An antibody Fv against a DUF7662 domain-containing protein

The target is a DUF7662 domain-containing protein from Caulobacteraceae, and the sequence used may be a single domain of it. The site is made mostly of helical stretches and neighboring loops. All structures and binding effects described here come from computational models, and none is an experimental measurement.

Target sequence: MGKYDPLRDYLRRQQAGEFELTFAEIERKLGALLPNSANRPQWWTNVTDPSGSNVQREAWRAAGFEAFLVAGRDRVRFRRVQ

Starting Fv: VH: QVQLKESGPGLVAPSQSLSITCTVSGFSLTDYRVNWVRQPPGKGLEWLGMISAIDITFYNSALKSRLSISKDNSKSQVFLKMNSLHTDDTARYYCARMQMMSLLYWGQGTTLTVSS VL: DIQMTQSPASLSASVGETVTITCRASGNIDGGLAWYQQKQGKSPQLLVYYASKLLDGVPSRFSGSGSGTQYSLKINSLQPEDFGSYYCQHNYNYPYTFGGGTKLEIK

Structure prediction before any mutation:
Amino acid sequence: MGKYDPLRDYLRRQQAGEFELTFAEIERKLGALLPNSANRPQWWTNVTDPSGSNVQREAWRAAGFEAFLVAGRDRVRFRRVQ
Amino acid sequence: QVQLKESGPGLVAPSQSLSITCTVSGFSLTDYRVNWVRQPPGKGLEWLGMISAIDITFYNSALKSRLSISKDNSKSQVFLKMNSLHTDDTARYYCARMQMMSLLYWGQGTTLTVSS
Amino acid sequence: DIQMTQSPASLSASVGETVTITCRASGNIDGGLAWYQQKQGKSPQLLVYYASKLLDGVPSRFSGSGSGTQYSLKINSLQPEDFGSYYCQHNYNYPYTFGGGTKLEIK
């Protein structure tokens, strides 16, 4: 099972089209800390990063969401993709 | 409004143990990491350790055998314990809430003097 | 553990001058660096996070820069209220060590 599968599964259960999670809420679902790179907007983008990991992107993309770092708030906005 | 306040014994004899409490308000300990930092008189800042929202801890490598950080989420309290005190543990002890991987909100600090 | 070497340890400058404080990390910290100001008798206050991001409300005469192992805090047009001590801290990996500090005195 992938590290981010609990996030994917949580997102699949959501009925709302847009909502936010704090880093702490995400970490609680994962049972592990987010990497320090998660403080960068690029870590949350939906585009492929040749120098970075795509496994976290696969989690929210597979659940049908895009993710957006809320700058300076330690929060992430998730929005359902049409 | 976010507030942190440290309280401790003030004066402790060498070889004894320290317990300092950080009482927080304006946020939940289930949402944010809290760090401990000390500052000996006239000297710089020294990072001591951290407890995360999910109870994962990290400690200063030189001090980790003597340090323990814990918390009680329901009481909004974080605890710093240090064993086998030396006179060079005399310092002002701070707790601080982490945000943006930085120590954004600090308590006023509490002074510990280790003396016989 | 990554150690932070901060220089200078003390610095005197006149109002209106530009000063630069540096921190060198013993290993790459990839921009994971914060700067703090501490006025005498007070708790530290965050100025800069992520090497170059200025906290809201901090005067724009402060700026952070650097990459890899070399980082700087620059204070343009020094003001009397800028007197105090400055510390860097990395947050690349635990432990999050501080630099030794710089005491800035106004002539």
């Amino acid at each position: 099972m992938g590290k981010y599968d609990p996030l994917r599964d949580y997102l699949r259960r959501q009925q709302a089209g847009e909502f936010e999670l704090t880093f702490a809420e995400i970490e609680r679902k994962l049972g592990a800390l987010l990497p320090n790179s998660a403080n960068r907007p690029q870590w949350w983008t939906n585009v492929t990063d040749p120098s970075g990991s795509n496994v976290q992107r696969e989690a929210w993309r597979a659940a049908g969401f895009e993710a957006f770092l809320v700058a300076g708030r330690d929060r992430v906005r998730f929005r359902r993709v049409q | 409004q976010v507030q942190l306040k440290e309280s401790g014994p003030g004066l402790v004899a060498p070889s004894q143990s320290l317990s300092i409490t950080c009482t927080v308000s304006g946020f939940s300990l289930t949402d944010y990491r809290v760090n401990w930092v000390r500052q000996p008189p006239g000297k710089g800042l020294e990072w001591l350790g951290m407890i995360s929202a999910i109870d994962i801890t990290f400690y200063n490598s030189a001090l980790k055998s003597r340090l323990s950080i814990s918390k009680d989420n329901s009481k909004s309290q974080v605890f710093l314990k240090m064993n086998s005190l030396h006179t060079d543990d005399t310092a002002r002890y701070y707790c601080a809430r982490m945000q943006m991987m930085s120590l954004l909100y600090w308590g006023q600090g509490t002074t510990l003097t280790v003396s016989s | 553990d990554i150690q932070m070497t901060q220089s200078p340890a003390s610095l005197s400058a006149s109002v209106g001058e530009t000063v630069t404080i540096t921190c060198r990390a013993s290993g790459n910290i990839d921009g994971g660096l914060a700067w703090y100001q501490q006025k005498q008798g007070k708790s530290p206050q965050l100025l800069v996070y992520y090497a170059s991001k200025l906290l809201d409300g901090v005067p724009s005469r402060f700026s952070g820069s650097g990459s890899g192992t070399q980082y700087s805090l620059k204070i343009n047009s020094l003001q009397p209220e800028d007197f105090g001590s400055y510390y860097c801290q990395h947050n690349y990996n635990y432990p999050y060590t501080f630099g030794g500090g710089t005491k800035l005195e106004i002539k």

Numbering is sequential along each chain, without an antibody numbering scheme. Binder residues are labeled VH or VL, and unlabeled residues belong to the target.

In the starting model, VH R33 and VH D31 form salt bridges with the helix residues E27 and R28, while VH I54 and VH I56 lie against the loop at L33. CDR-H3 reaches N39, G72 and D74, and VL meets N36 and R40. Each trial is built on and compared with the best design so far, called the template.

Trial 1 combines VH L103I in CDR-H3 with VL Y50H in CDR-L2, and predicted affinity increases. Neither leucine nor isoleucine at VH 103 holds a steady target contact. The smaller histidine ring still rests against R40 but gives up the tyrosine's hydrogen bond to it. Meanwhile the VH M100 backbone gains a hydrogen bond to N39, and VH M101 reaches F23. A better-seated CDR-H3 may explain the gain, though neither replacement can be credited alone. Both enter the template.

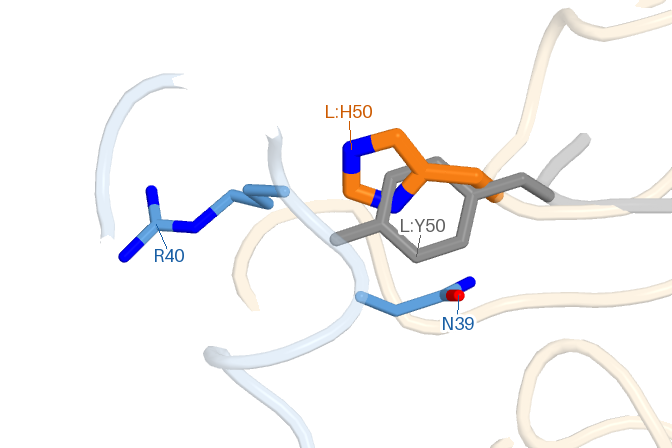
VL Y50H beside N39 and R40, with the old side chain gray, the new one orange and target residues blue, as in all close-ups. Each close-up shows one of several predicted models, with close polar atoms joined by dashes; the discussion ignores those that don't recur across predictions.

Trial 2, VH M100R in CDR-H3, underperforms by a wide margin in silico. Methionine lies against G72 and uses its backbone to bond with N39 and D74. Arginine keeps the D74 bond and adds one to the G72 backbone, but loses the packing and the N39 bond. A salt bridge from VH D31 to R28 does not compensate. The spot seems to suit a flexible nonpolar chain better than a charge.

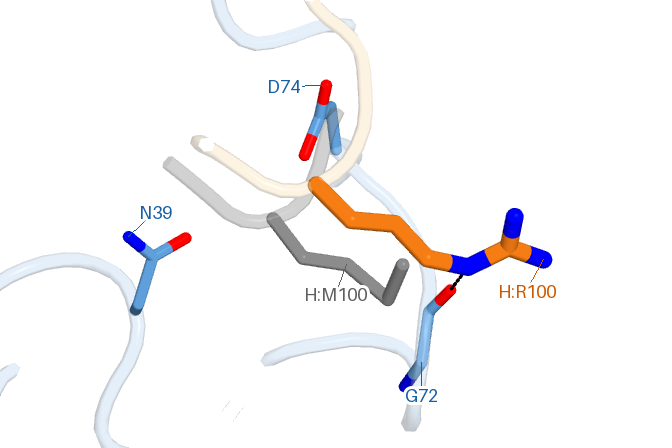
VH M100R with target residues N39, G72 and D74.

Trial 3, VH A53R in CDR-H2, is strongly disfavored by the calculation. The alanine only grazes A24 and R28, and with arginine the model cannot place the Fv reliably. A long, positive side chain may crowd this helix or be repelled by R28.

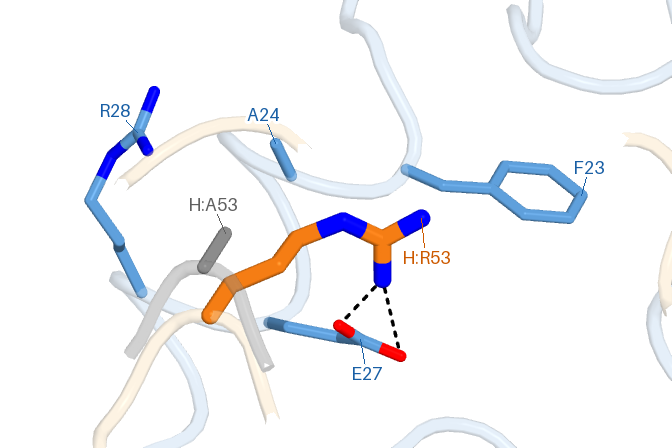
VH A53R with target residues F23, A24, E27 and R28.

Trial 4 makes VH L104A, VL H50Y and VL Y92L together, and predicted affinity is essentially unchanged. VH 104 in CDR-H3 has no lasting target contact either way, the restored tyrosine leans on R40 as histidine does, and VL 92 in CDR-L3 just brushes N36 before and after. Unless the effects cancel, these positions have some latitude. The template is kept.

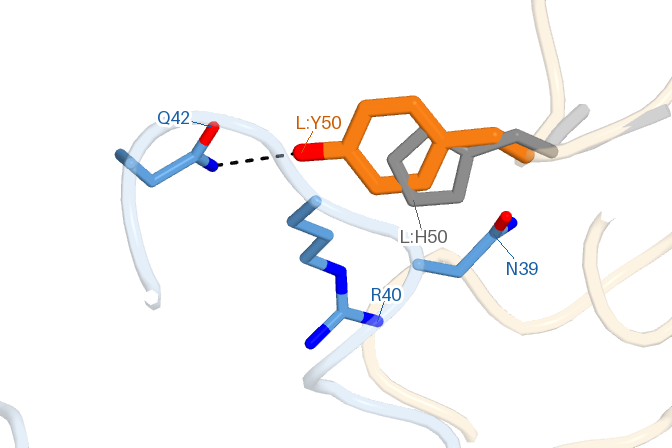
VL H50Y with target residues N39, R40 and Q42.

In trial 5, VH R33I and VH M101E give a design predicted to bind far more weakly. Its placement is too uncertain to assign contacts. Isoleucine cannot make the salt bridge from CDR-H1 to E27, and glutamate puts a charge where the CDR-H3 methionine nestles against F23, N36 and N39. Either could be responsible.

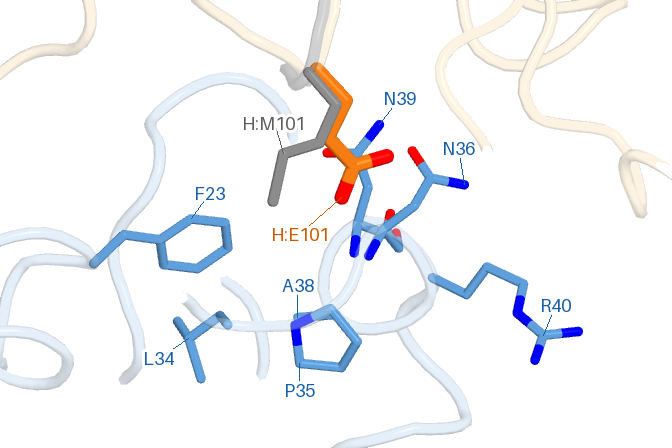
VH M101E, laid onto the template's pose, with F23, L34, P35, N36, A38, N39 and R40.

Trial 6, VL Y94N in CDR-L3, underperforms in silico. Tyrosine makes only glancing contact with L33, and asparagine makes none that persists. VH M100 also loses its backbone bond to N39, and VH M101 leaves F23. The aromatic ring may therefore matter mainly by supporting the arrangement of nearby loops.

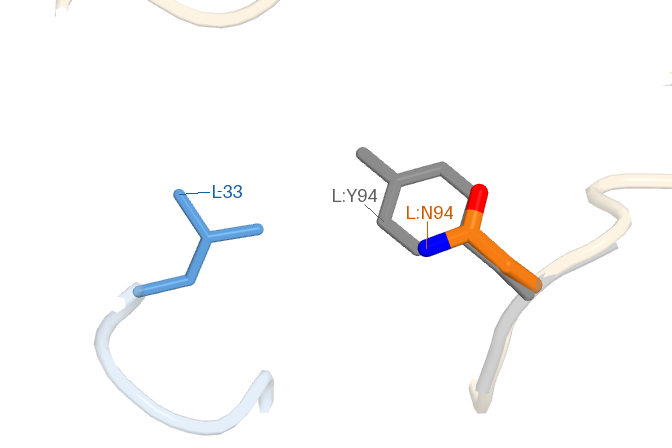
VL Y94N with target residue L33.

With VH A53Y in trial 7, predicted affinity decreases sharply. The alanine's light contact with A24 and R28 gives way to a complex that cannot be modeled with confidence. Since neutral tyrosine fares like arginine here, lack of room is a likelier common cause than charge.

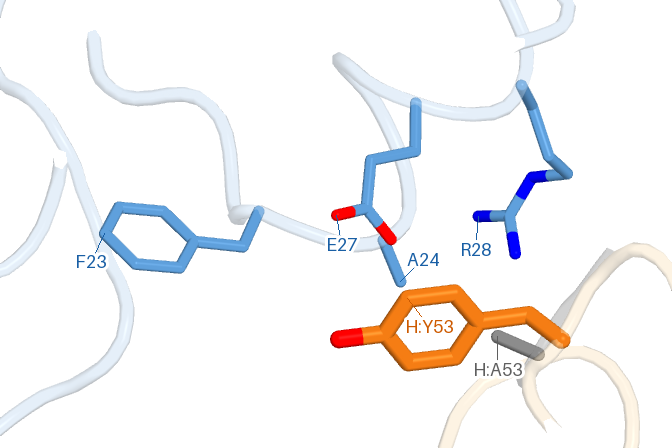
VH A53Y with target residues F23, A24, E27 and R28.

Trial 8 introduces VH S52W in CDR-H2, which the calculation heavily disfavors. Serine sits at the edge of L33, and the tryptophan variant has no dependable binding pose. As at the adjacent position, a faint contact apparently does not mean there is space for a large side chain.

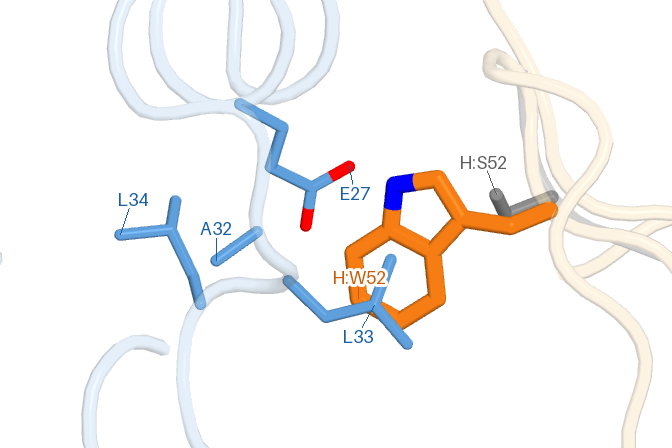
VH S52W, laid onto the template's pose, with E27, A32, L33 and L34.

Trial 9, VH R33K, is predicted to bind more weakly. Lysine preserves the salt bridge with E27 but loses arginine's contact with L33. Positive charge alone thus seems insufficient, and the broad, flat guanidinium group, with its extra hydrogen-bond donors, may fit this spot better.

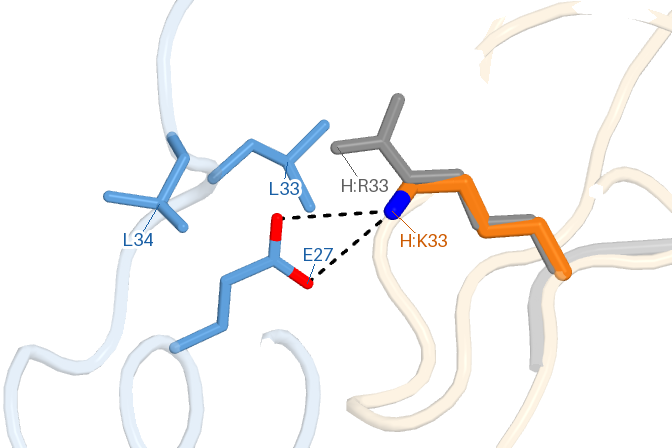
VH R33K with target residues E27, L33 and L34.

VL Y94R, in trial 10, underperforms badly in silico. Arginine skims N36 where tyrosine skimmed L33. VH D31 gains a salt bridge with R28, but VH R33 loses contact with L33, VH I56 with A32, and VH M100 its backbone bond to N39. That last bond disappears with both VL Y94 replacements, which fits a supporting role for the ring.

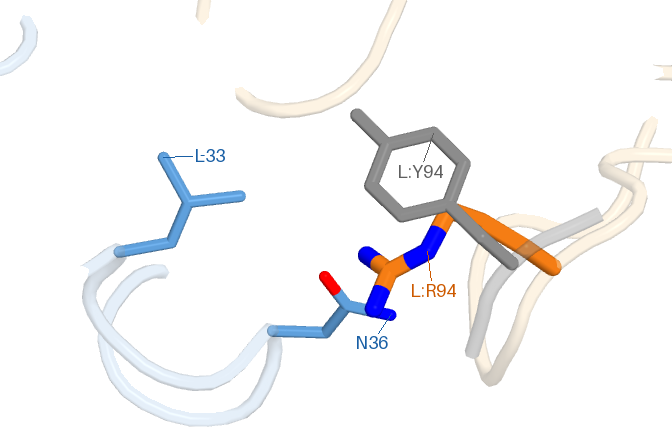
VL Y94R with target residues L33 and N36.

Trial 11 joins VH D31N, VH R33L and VH S52R, and predicted affinity decreases steeply. No trustworthy pose emerges. The aspartate has only a marginal contact with A24 to lose, but leucine removes the bridge to E27 and arginine adds bulk beside L33. Both echo earlier losses, although the three effects cannot be separated.

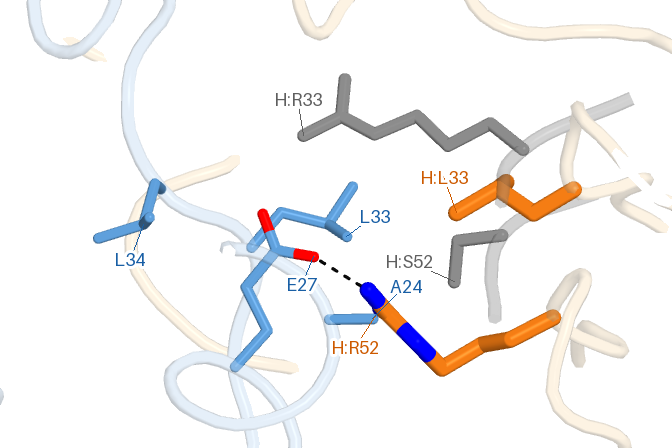
VH R33L and VH S52R with target residues A24, E27, L33 and L34.

Trial 12, VH F58E in CDR-H2, outperforms the template in silico. Phenylalanine rests against L33, whereas glutamate has no stable target contact. VH M100 gains packing against N39, and VL D30 loses its salt bridge with R40. These contacts do not clearly explain the improvement, but the ring is evidently dispensable in the model. VH E58 is carried forward.

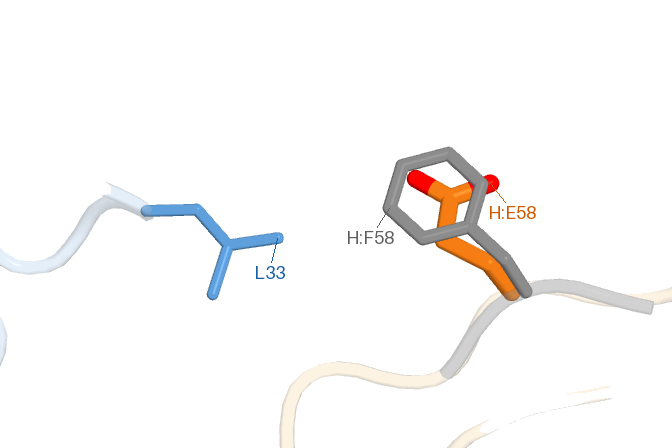
VH F58E with target residue L33.

Trial 13 pairs VH D31T in CDR-H1 with VL G31N in CDR-L1, and the calculation strongly disfavors the result. Threonine grazes A24 much as aspartate does, while asparagine loses glycine's slight contact with R40. The VH R33 hydrogen bond to the L34 backbone goes, and both VH M100 and VL H50 come away from N39. Glycine may permit a loop shape that asparagine disturbs, but neither replacement is tested alone.

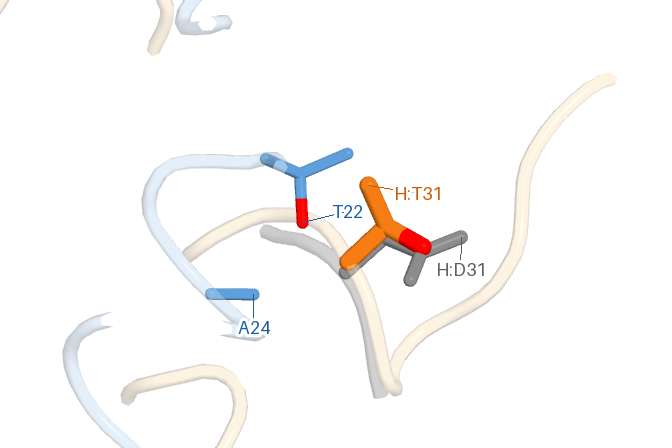
VH D31T with target residues T22 and A24.

In trial 14, the design with VH Y32L and VH I54L is predicted to bind much more weakly. Its position on the target is unresolved. The CDR-H1 tyrosine lightly contacts D74, while the CDR-H2 isoleucine fits against E27, R28, G31 and A32, where helix meets loop. Leucine is equally nonpolar but branches differently and could spoil that fit, though loss of the tyrosine may matter too.

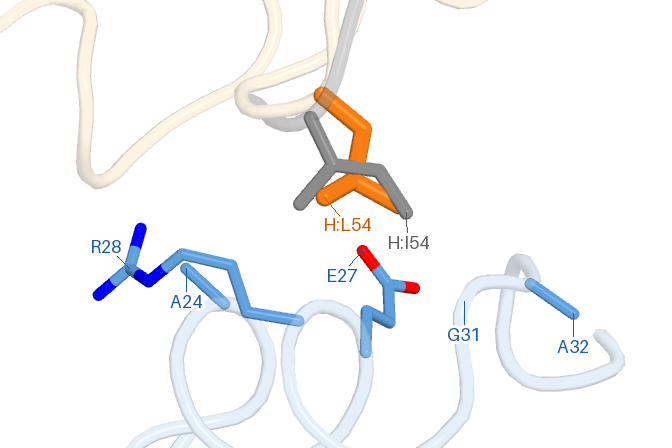
VH I54L with target residues A24, E27, R28, G31 and A32.

Trial 15 makes VH I56T in CDR-H2, and predicted affinity decreases greatly. Isoleucine covers A32 and L33, but the smaller, polar threonine hardly reaches L33. The Fv shifts, separating VH I54 from G31 and both VH M100 and VL H50 from N39. This nonpolar contact appears to steady the wider interface.

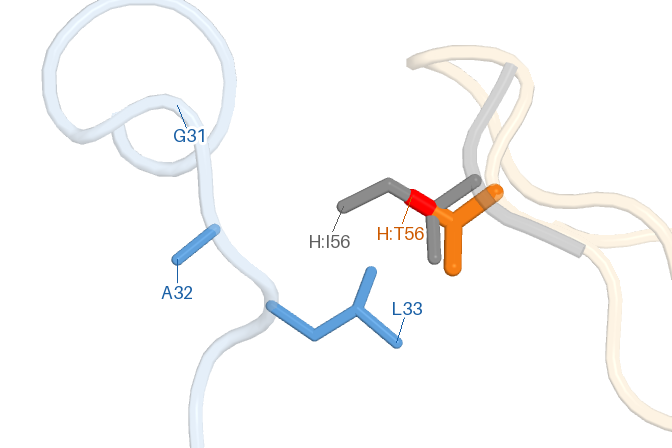
VH I56T with target residues G31, A32 and L33.

Trial 16 combines VH M98S and VH S102I in CDR-H3 with VL K53E in CDR-L2, and is favored by the calculation. Serine gives up methionine's faint contact with D74, isoleucine newly brushes N39, and VL 53 stays clear of the target. The larger changes are indirect: VH Y32 settles against D74, and VH M100 extends to F23 and L69. VH R33 loses its packing against L33, and VL N91 a hydrogen bond to N36. CDR-H3 may be fitting more closely, with no single replacement shown to be the cause. All three are kept.

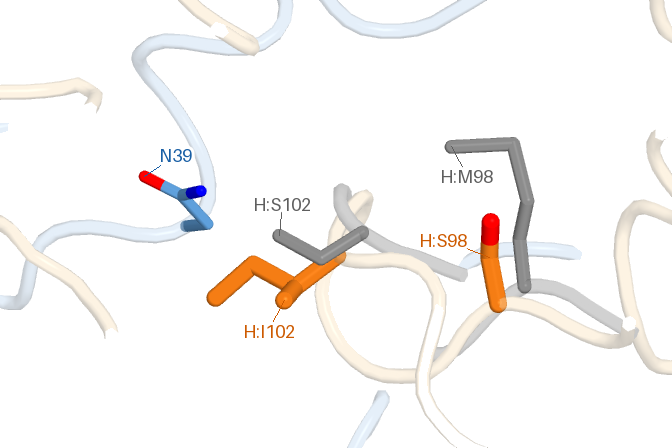
VH M98S and VH S102I with target residue N39.

The design from trial 16 is the best overall. It carries VH F58E, M98S, S102I and L103I with VL Y50H and K53E, has a confidently modeled interface, and is predicted to bind far more tightly than the starting Fv.

Final Fv: VH: QVQLKESGPGLVAPSQSLSITCTVSGFSLTDYRVNWVRQPPGKGLEWLGMISAIDITEYNSALKSRLSISKDNSKSQVFLKMNSLHTDDTARYYCARSQMMIILYWGQGTTLTVSS VL: DIQMTQSPASLSASVGETVTITCRASGNIDGGLAWYQQKQGKSPQLLVYHASELLDGVPSRFSGSGSGTQYSLKINSLQPEDFGSYYCQHNYNYPYTFGGGTKLEIK

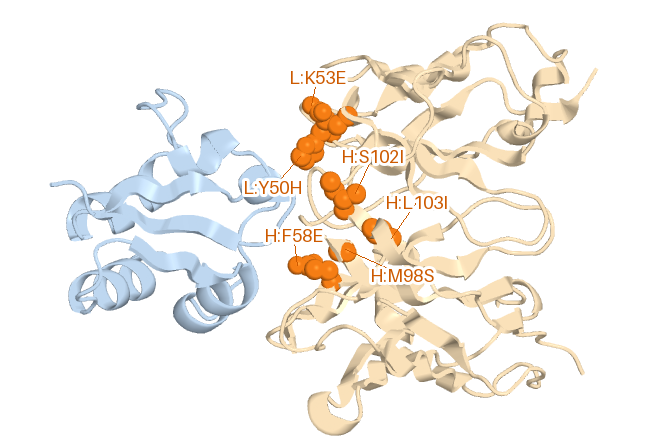
The final complex, with the target pale blue, the binder pale orange and side chains that differ from the start as orange spheres.

For this target, the predictions favor arginine at VH 33, where it pairs with E27 and hydrogen bonds to N36 and the L34 backbone. They favor nonpolar cover for the stretch from E27 to L33, supplied by isoleucines at VH 54 and 56, and flexible methionines at VH 100 and 101 against F23 and N39, with VH M100 also reaching L69 and the G72 to D74 loop. The evidence is most direct for VH 33, 56 and 100, which were varied singly. On the VL side, the D30 and G31 backbones bond to R40, histidine or tyrosine at position 50 lies against it, and Y96 and the N91 backbone bond to N36.

The calculations disfavor bulk at VH 52 and 53, lysine at VH 33, arginine at VH 100, threonine at VH 56, and swapping the VL Y94 ring for asparagine or arginine. The predicted gains come with replacements at the margins of the interface, such as glutamate at VH 58, that leave the central side chains in place and coincide with closer contact between CDR-H3 and the target.